A phenylalanine on a loop sat at the heart of the binding site on this target, a TfoX N-terminal domain-containing protein from Pleomorphomonadaceae. Every structure and binding effect here was computed rather than measured.

Target sequence: MFALCSRRSMVGASMADDGFREFLRDLMEPLGGVAFRKMFGGLSIYQDGMVFALEIDGSLYFKVDDETRGRFVAEDCPQFEYTTKDGRTAQMPYWRAPERLYDEPDEFLDWCRAAVGVARRSEAAKAEEKARKASRKRKAAADTH

Starting minibinder: SERERRIREAVEGFEELYRDMKPILGPDFSEAILEEARRRFLEFFREGGYRLRVREALRAFEDLVMELAREARAAQ

Modelled complex:
């Protein structure tokens, strides 16, 4: 069991290594309210019911928007991508965490809080759009009166 | 059962990813096509698709979206 968290690398552990997942749980513990759910052999990671990070194939990805993208670009962090059958690259709003953060617990939590901020902004934007659609629906119904 | 649990987990995981995929695919494909693809893809999980890894599942879903889009264009 000790070998699963081996001296060689915490990030270099195999995808089936529960050691990396326990490591993430420990690092994120001070954030509070964090839940991990299985997702196709990886994890989706939530705070207060909002997904802010993913673990895919042994890598941690944070949710990113325009406000936070700069720090990921500055550290040459790759965006999560997959290639479609017709050769297009589809890019999701998740970027790989810099490996150096695993040795910097306080900074790691700062990056987690930034990703939570992205998730909150996304949920707020969805709520505003839903309210606009409901208001237009009420106007349309009243106009057909 | 263990199989049903794995299927539920795959469905839940896909639903989370779908929320982020939909805006990416939306300019290229209609809402109706994306929702129909979603429905069919959930059936695929029961037939063994729950075993796929994330990238494999995303590619399989996009292949389905593209096939439905081709069928819809041919029917017009």
């Amino acid at each position: 069991m000790f070998a699963l968290c081996s001296r060689r690398s915490m990030v270099g552990a195999s995808m089936a290594d529960d050691g990396f997942r326990e490591f993430l749980r420990d690092l994120m513990e001070p954030l509070g309210g964090v839940a991990f759910r299985k997702m196709f052999g990886g994890l989706s990671i939530y705070q207060d019911g909002m997904v802010f990070a993913l673990e895919i194939d042994g890598s941690l990805y944070f949710k990113v928007d325009d406000e936070t993208r700069g720090r990921f670009v500055a550290e040459d962090c790759p965006q999560f991508e997959y290639t479609t059958k017709d050769g297009r690259t589809a890019q999701m709003p998740y970027w790989r965490a810099p490996e150096r953060l695993y040795d910097e617990p306080d900074e790691f939590l700062d990056w987690c809080r930034a990703a939570v901020g992205v998730a909150r902004r996304s949920e707020a934007a969805k709520a505003e759009e839903k309210a606009r659609k409901a208001s237009r629906k009420r106007k349309a119904a009243a106009d057909t009166h | 059962s263990e199989r049903e649990r794995r299927i539920r987990e795959a469905v839940e995981g896909f639903e989370e990813l779908y929320r982020d995929m939909k805006p990416i695919l939306g300019p290229d494909f209609s809402e109706a096509i994306l929702e129909e693809a979603r429905r069919r893809f959930l059936e695929f999980f029961r037939e063994g698709g729950y075993r796929l890894r994330v990238r494999e599942a995303l590619r399989a879903f996009e292949d389905l979206v593209m096939e439905l889009a081709r069928e819809a264009r041919a029917a017009q």

The binder's three helices surrounded that residue, target F40. Helix 1 also ran past target M39 and M92, and helix 3 past target F80 and Y82. Each step changed the parent sequence, meaning the best binder so far.

G13E, in helix 1, came out far behind in the prediction. The glycine had just grazed target M39 and F40, and the variant could not be placed reliably. Glutamate probably brought too much bulk and charge to a tight, nonpolar spot.

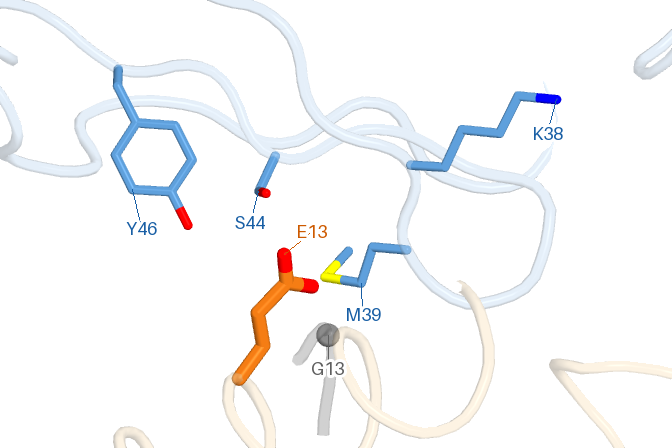
G13E on the parent's pose, with the old residue gray, the new orange, and target K38, M39, S44 and Y46 blue. In every panel, a dashed line is a polar contact in that particular model; only those that persist from model to model count as bonds in the text.

L52I, in the loop before helix 3, underperformed in silico. Leucine had only brushed target F40, which hardly explains why its isomer left the binding mode uncertain.

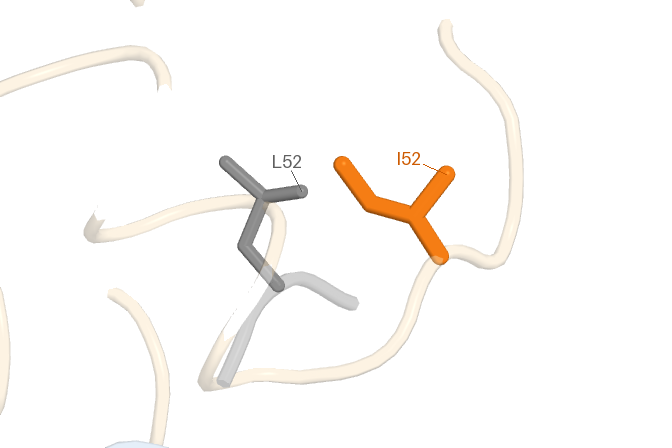
L52I on the parent's pose, with no target residue near enough to draw.

E9W, in helix 1, came out behind in the prediction. Glutamate had rested against target K38, whereas tryptophan skimmed target G49 in a shifted pose. Binder E16 also lost its hydrogen bond to target Y46, so the cost may have come from the wider rearrangement.

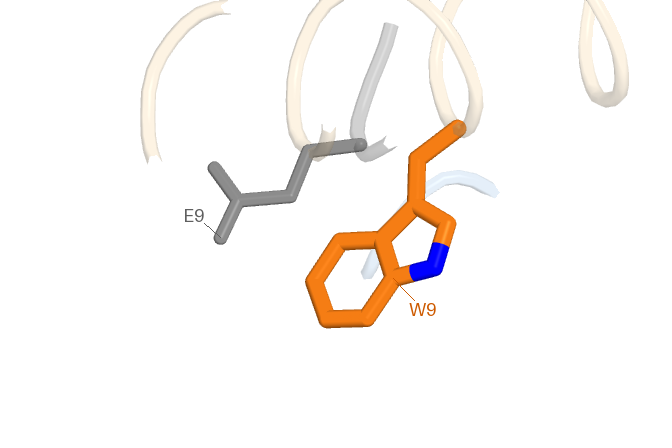
E9W, with the old binder laid onto the new pose and no target residue near enough to draw.

Further along helix 1, I24S underperformed in silico. Isoleucine had packed against target M92, but the small, polar serine scarcely reached target Q91, suggesting that useful hydrophobic contact was lost.

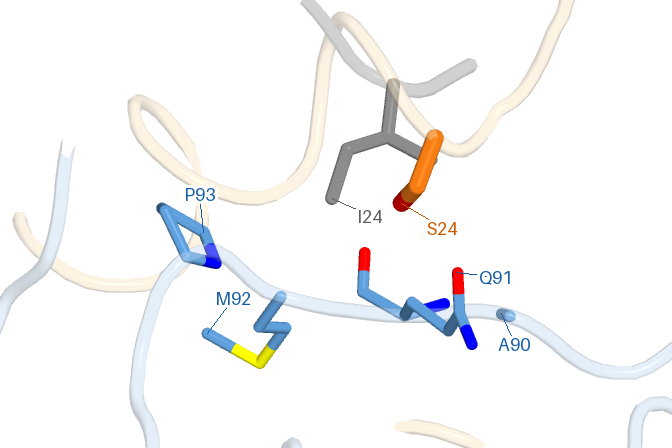
I24S beside target A90, Q91, M92 and P93.

L17G fell far behind the parent sequence in the prediction. Leucine had bridged target M39 and M92, and without it no dependable pose emerged. Glycine likely left a hydrophobic gap and may have loosened helix 1.

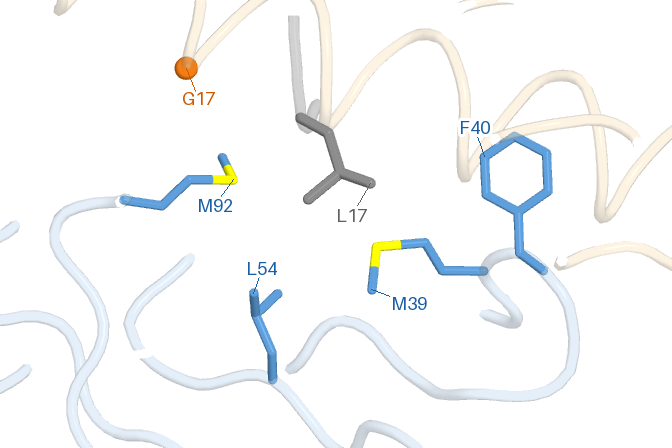
L17G on the parent's pose, with target M39, F40, L54 and M92.

In helix 3, E62L far outperformed the parent sequence in silico and was carried forward. Leucine gave up a hydrogen bond to target Y82 and a salt bridge to target R88, but still lay against Y82 and T84. Elsewhere, binder R55 gained a hydrogen bond to target Y61. Stripping water from a charged group is costly, so a nonpolar side chain plausibly suited this aromatic surface better.

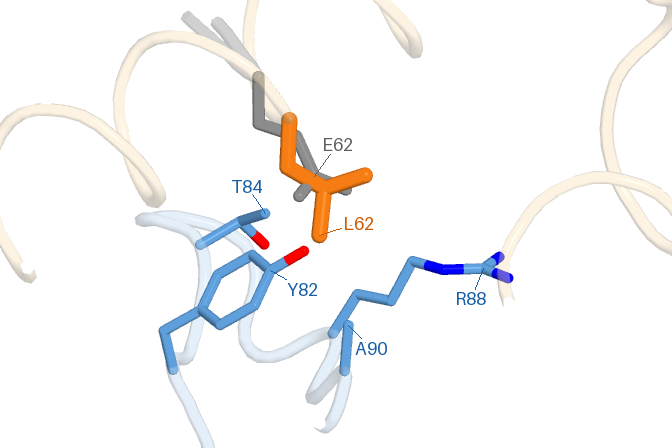
E62L with target Y82, T84, R88 and A90.

Next door, D63W came out far behind in the prediction. Aspartate had sat against target T84 and K85, while the variant had no trustworthy placement. A large aromatic ring may fit this polar edge poorly.

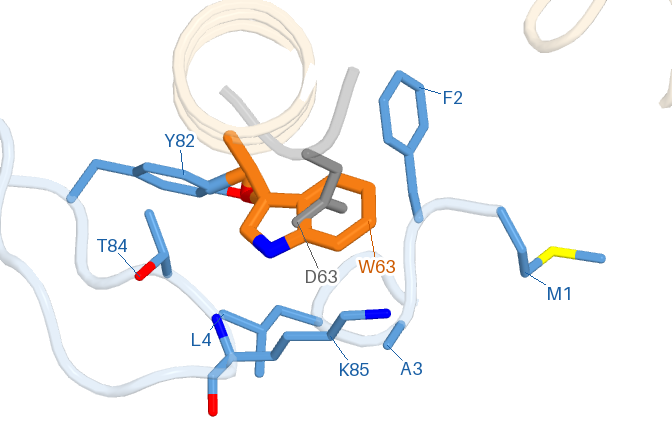
D63W with target Y82, T84, K85 and N-terminal residues M1 to L4.

R59G, also in helix 3, came out ahead in the prediction and joined the parent sequence. Both residues made only glancing contact near target Y82 and T83, so local contacts did not explain the gain. Removing the arginine may have let the binder settle: its M21 regained contact with target Y82, and its E31 paired with target K133.

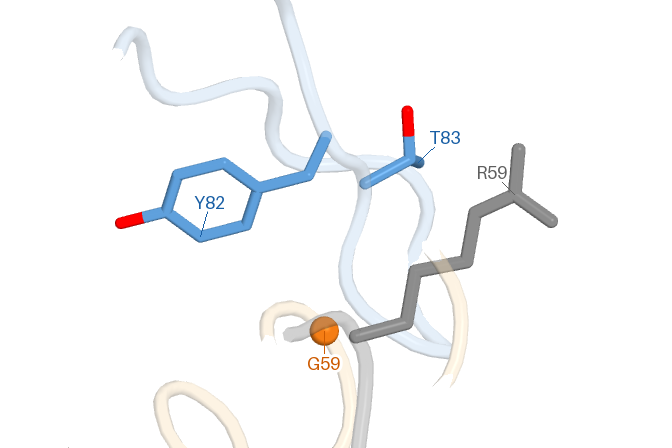
R59G beside target Y82 and T83.

One step combined L25V, R53E and D63N, and it underperformed badly in silico. In the parent sequence, L25 had grazed target Y82, R53 had formed a salt bridge with target D57, and D63 had hydrogen-bonded to the backbone of target K85. The variant's pose was unreliable. Repulsion between E53 and target D57 is a plausible cause, but no change was isolated.

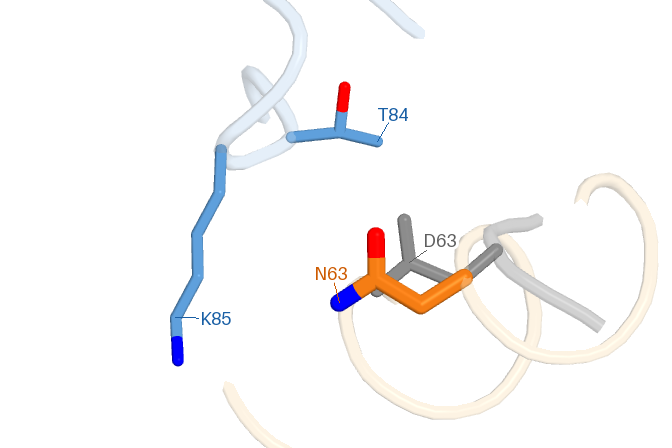
D63N beside target T84 and K85.

G13V came out behind in the prediction. Valine pressed on target M39 and F40 more fully than glycine had, yet binder E9 lost target K38 and binder E16 lost its hydrogen bond to target Y46. Even nonpolar bulk here seemed to wedge helix 1 away.

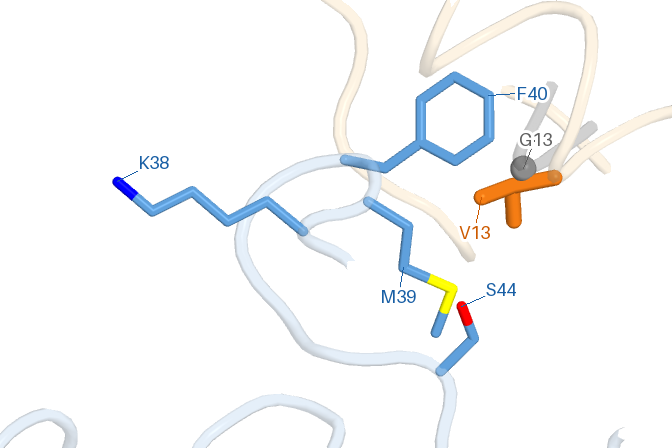
G13V with target K38, M39, F40 and S44.

Together, E16M, F45L and V54L outperformed the parent sequence in silico, and all three were kept. Methionine gave up the hydrogen bond to target Y46 but stayed against Y46 and V51, added target M39 and removed a negative charge near target E123. In helix 2, L45 touched target F40 as phenylalanine had. In helix 3, binder L54 added contact with target F80 and a backbone-to-backbone hydrogen bond with F40. Better nonpolar fit and less repulsion may both have helped, though the credit belongs to the set.

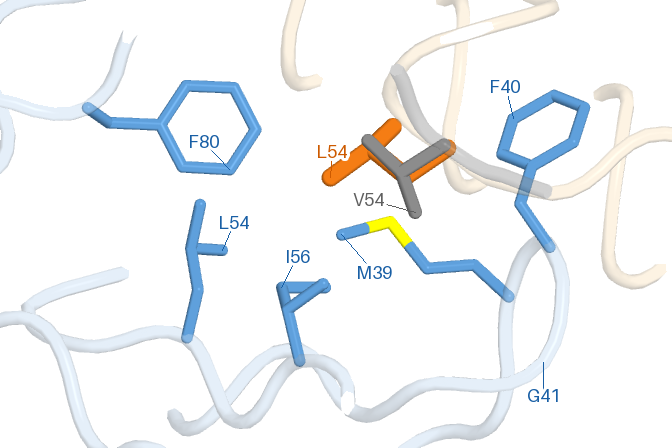
Binder V54L among target M39, F40, G41, L54, I56 and F80.

Binder L54I came out about level in the prediction and was not kept. Isoleucine lost packing against target F40 but preserved the backbone hydrogen bond and the contacts with target I56 and F80. Binder L17 now reached F40, perhaps compensating.

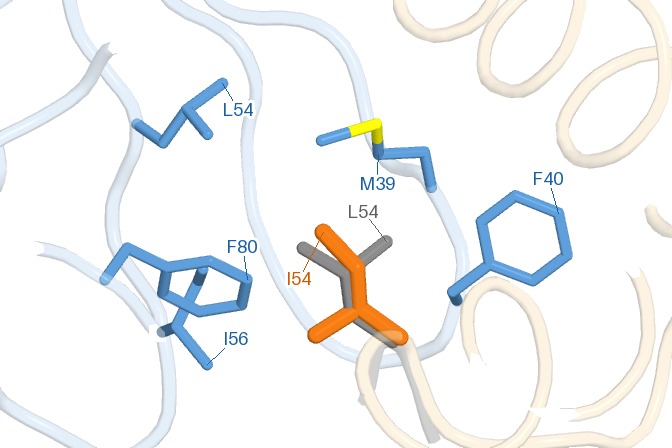
Binder L54I among target M39, F40, L54, I56 and F80.

D20W, in helix 1, underperformed in silico. Aspartate had made salt bridges to target K63 and K126 and a hydrogen bond to target Y94. Tryptophan lay against target M92 and P93, which apparently could not replace that polar network.

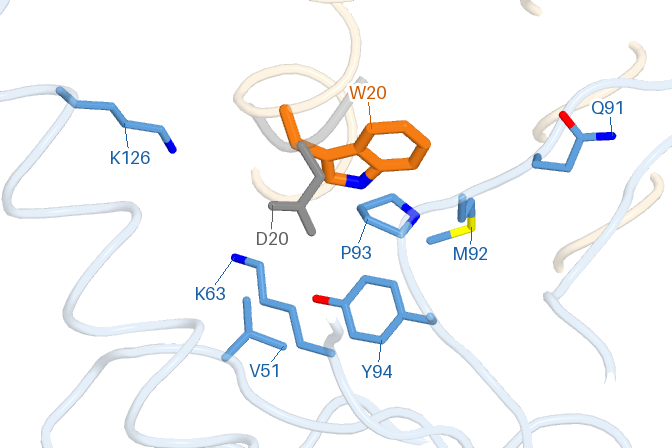
D20W with target K63, M92, P93, Y94 and K126.

With I24L, the binder performed about the same in silico, so the parent sequence stood. Contact moved from target P93 to M92. Set beside the serine result, this suggested that nonpolar bulk mattered more than exact shape.

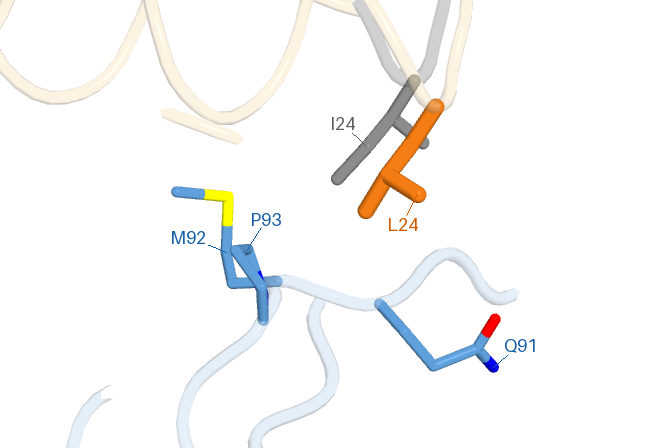
I24L beside target Q91, M92 and P93.

E9W, tried again on the updated parent sequence, came out about even in the prediction and was not adopted. This time tryptophan stayed against target K38, as glutamate had, so its effect appeared to depend on the rest of the binder.

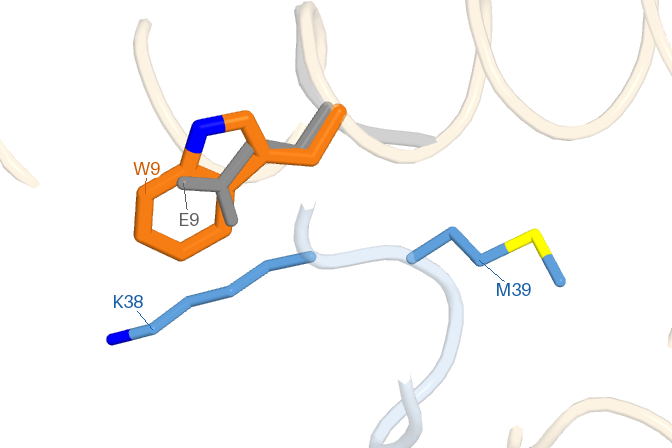
E9W beside target K38 and M39.

The loop change R53H roughly matched the parent sequence in silico and was set aside. Histidine lost the salt bridge to target D57 and only skimmed target F40 and G41, implying that this charge pair was dispensable.

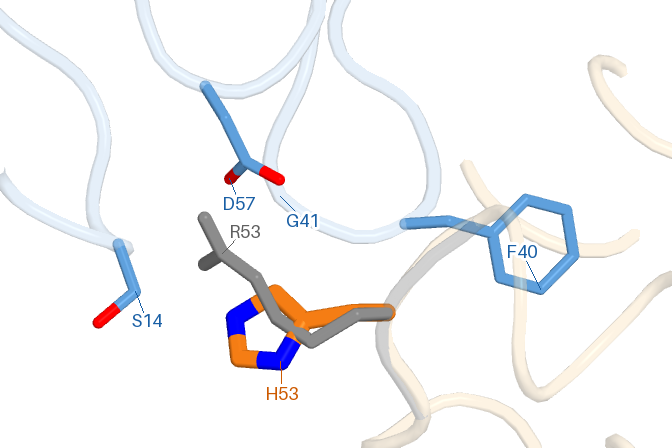
R53H with target S14, F40, G41 and D57.

A step joining G13I, L17F and D63E came out far behind in the prediction. I13 leaned on target M39, which binder M16 no longer reached. F17 added target Y94 to leucine's partners, and E63 kept the backbone hydrogen bond to target K85 while adding one to target Y82. Crowding at position 13 would fit the earlier steps, but the other two changes could also have contributed.

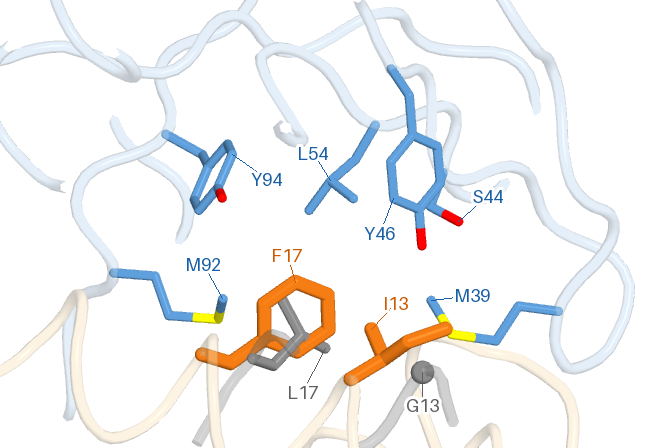
L17F and G13I with target M39, S44, Y46, L54, M92 and Y94.

The combination of E9W, A10L and L52Y underperformed in silico. Position 9 moved from target K38 to R37, L10 touched target M39 as well as F40, and Y52 still only brushed F40. In helix 3, R55 lost target Y82 and M66 lost target T84. The added bulk may have disturbed the binder's seating, though no single change could be blamed.

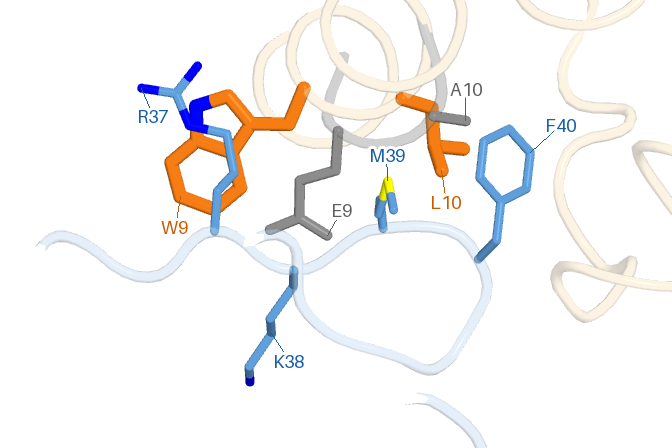
A10L and E9W with target R37, K38, M39 and F40.

The best design overall carried E16M, F45L, V54L, R59G and E62L. It came out far ahead of the start in the prediction, with a confidently modelled interface.

Final sequence: SERERRIREAVEGFEMLYRDMKPILGPDFSEAILEEARRRFLEFLREGGYRLRLREALGAFLDLVMELAREARAAQ

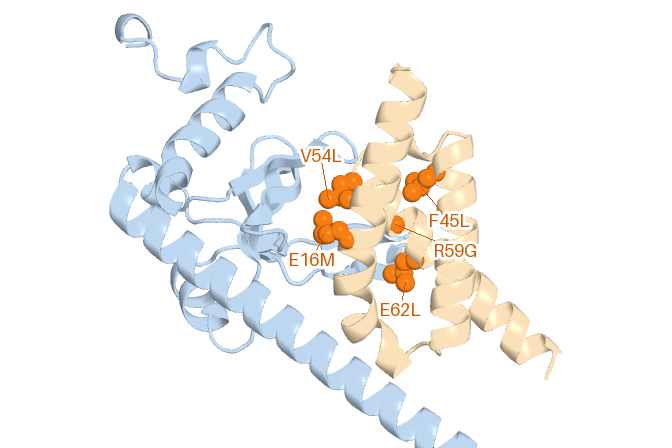
The final complex, with the target pale blue, the binder pale orange and side chains that differ from the start as orange spheres.

The predictions favored a binder that enclosed target F40 with nonpolar residues, here A10, F14, L45, A57 and either leucine or isoleucine at 54. Along helix 1, they favored glycine at 13, leucine at 17 between target M39 and M92, and leucine or isoleucine at 24, with methionine at 16 as part of a successful set. On helix 3, L58 and L62 covered the patch around target Y82, with leucine much preferred to glutamate at 62. Aspartate suited both position 20, facing target K63 and K126, and position 63, beside target K85. The things to avoid, for predicted binding, were added bulk at 13, small residues at 17 or 24, and tryptophan in place of either aspartate.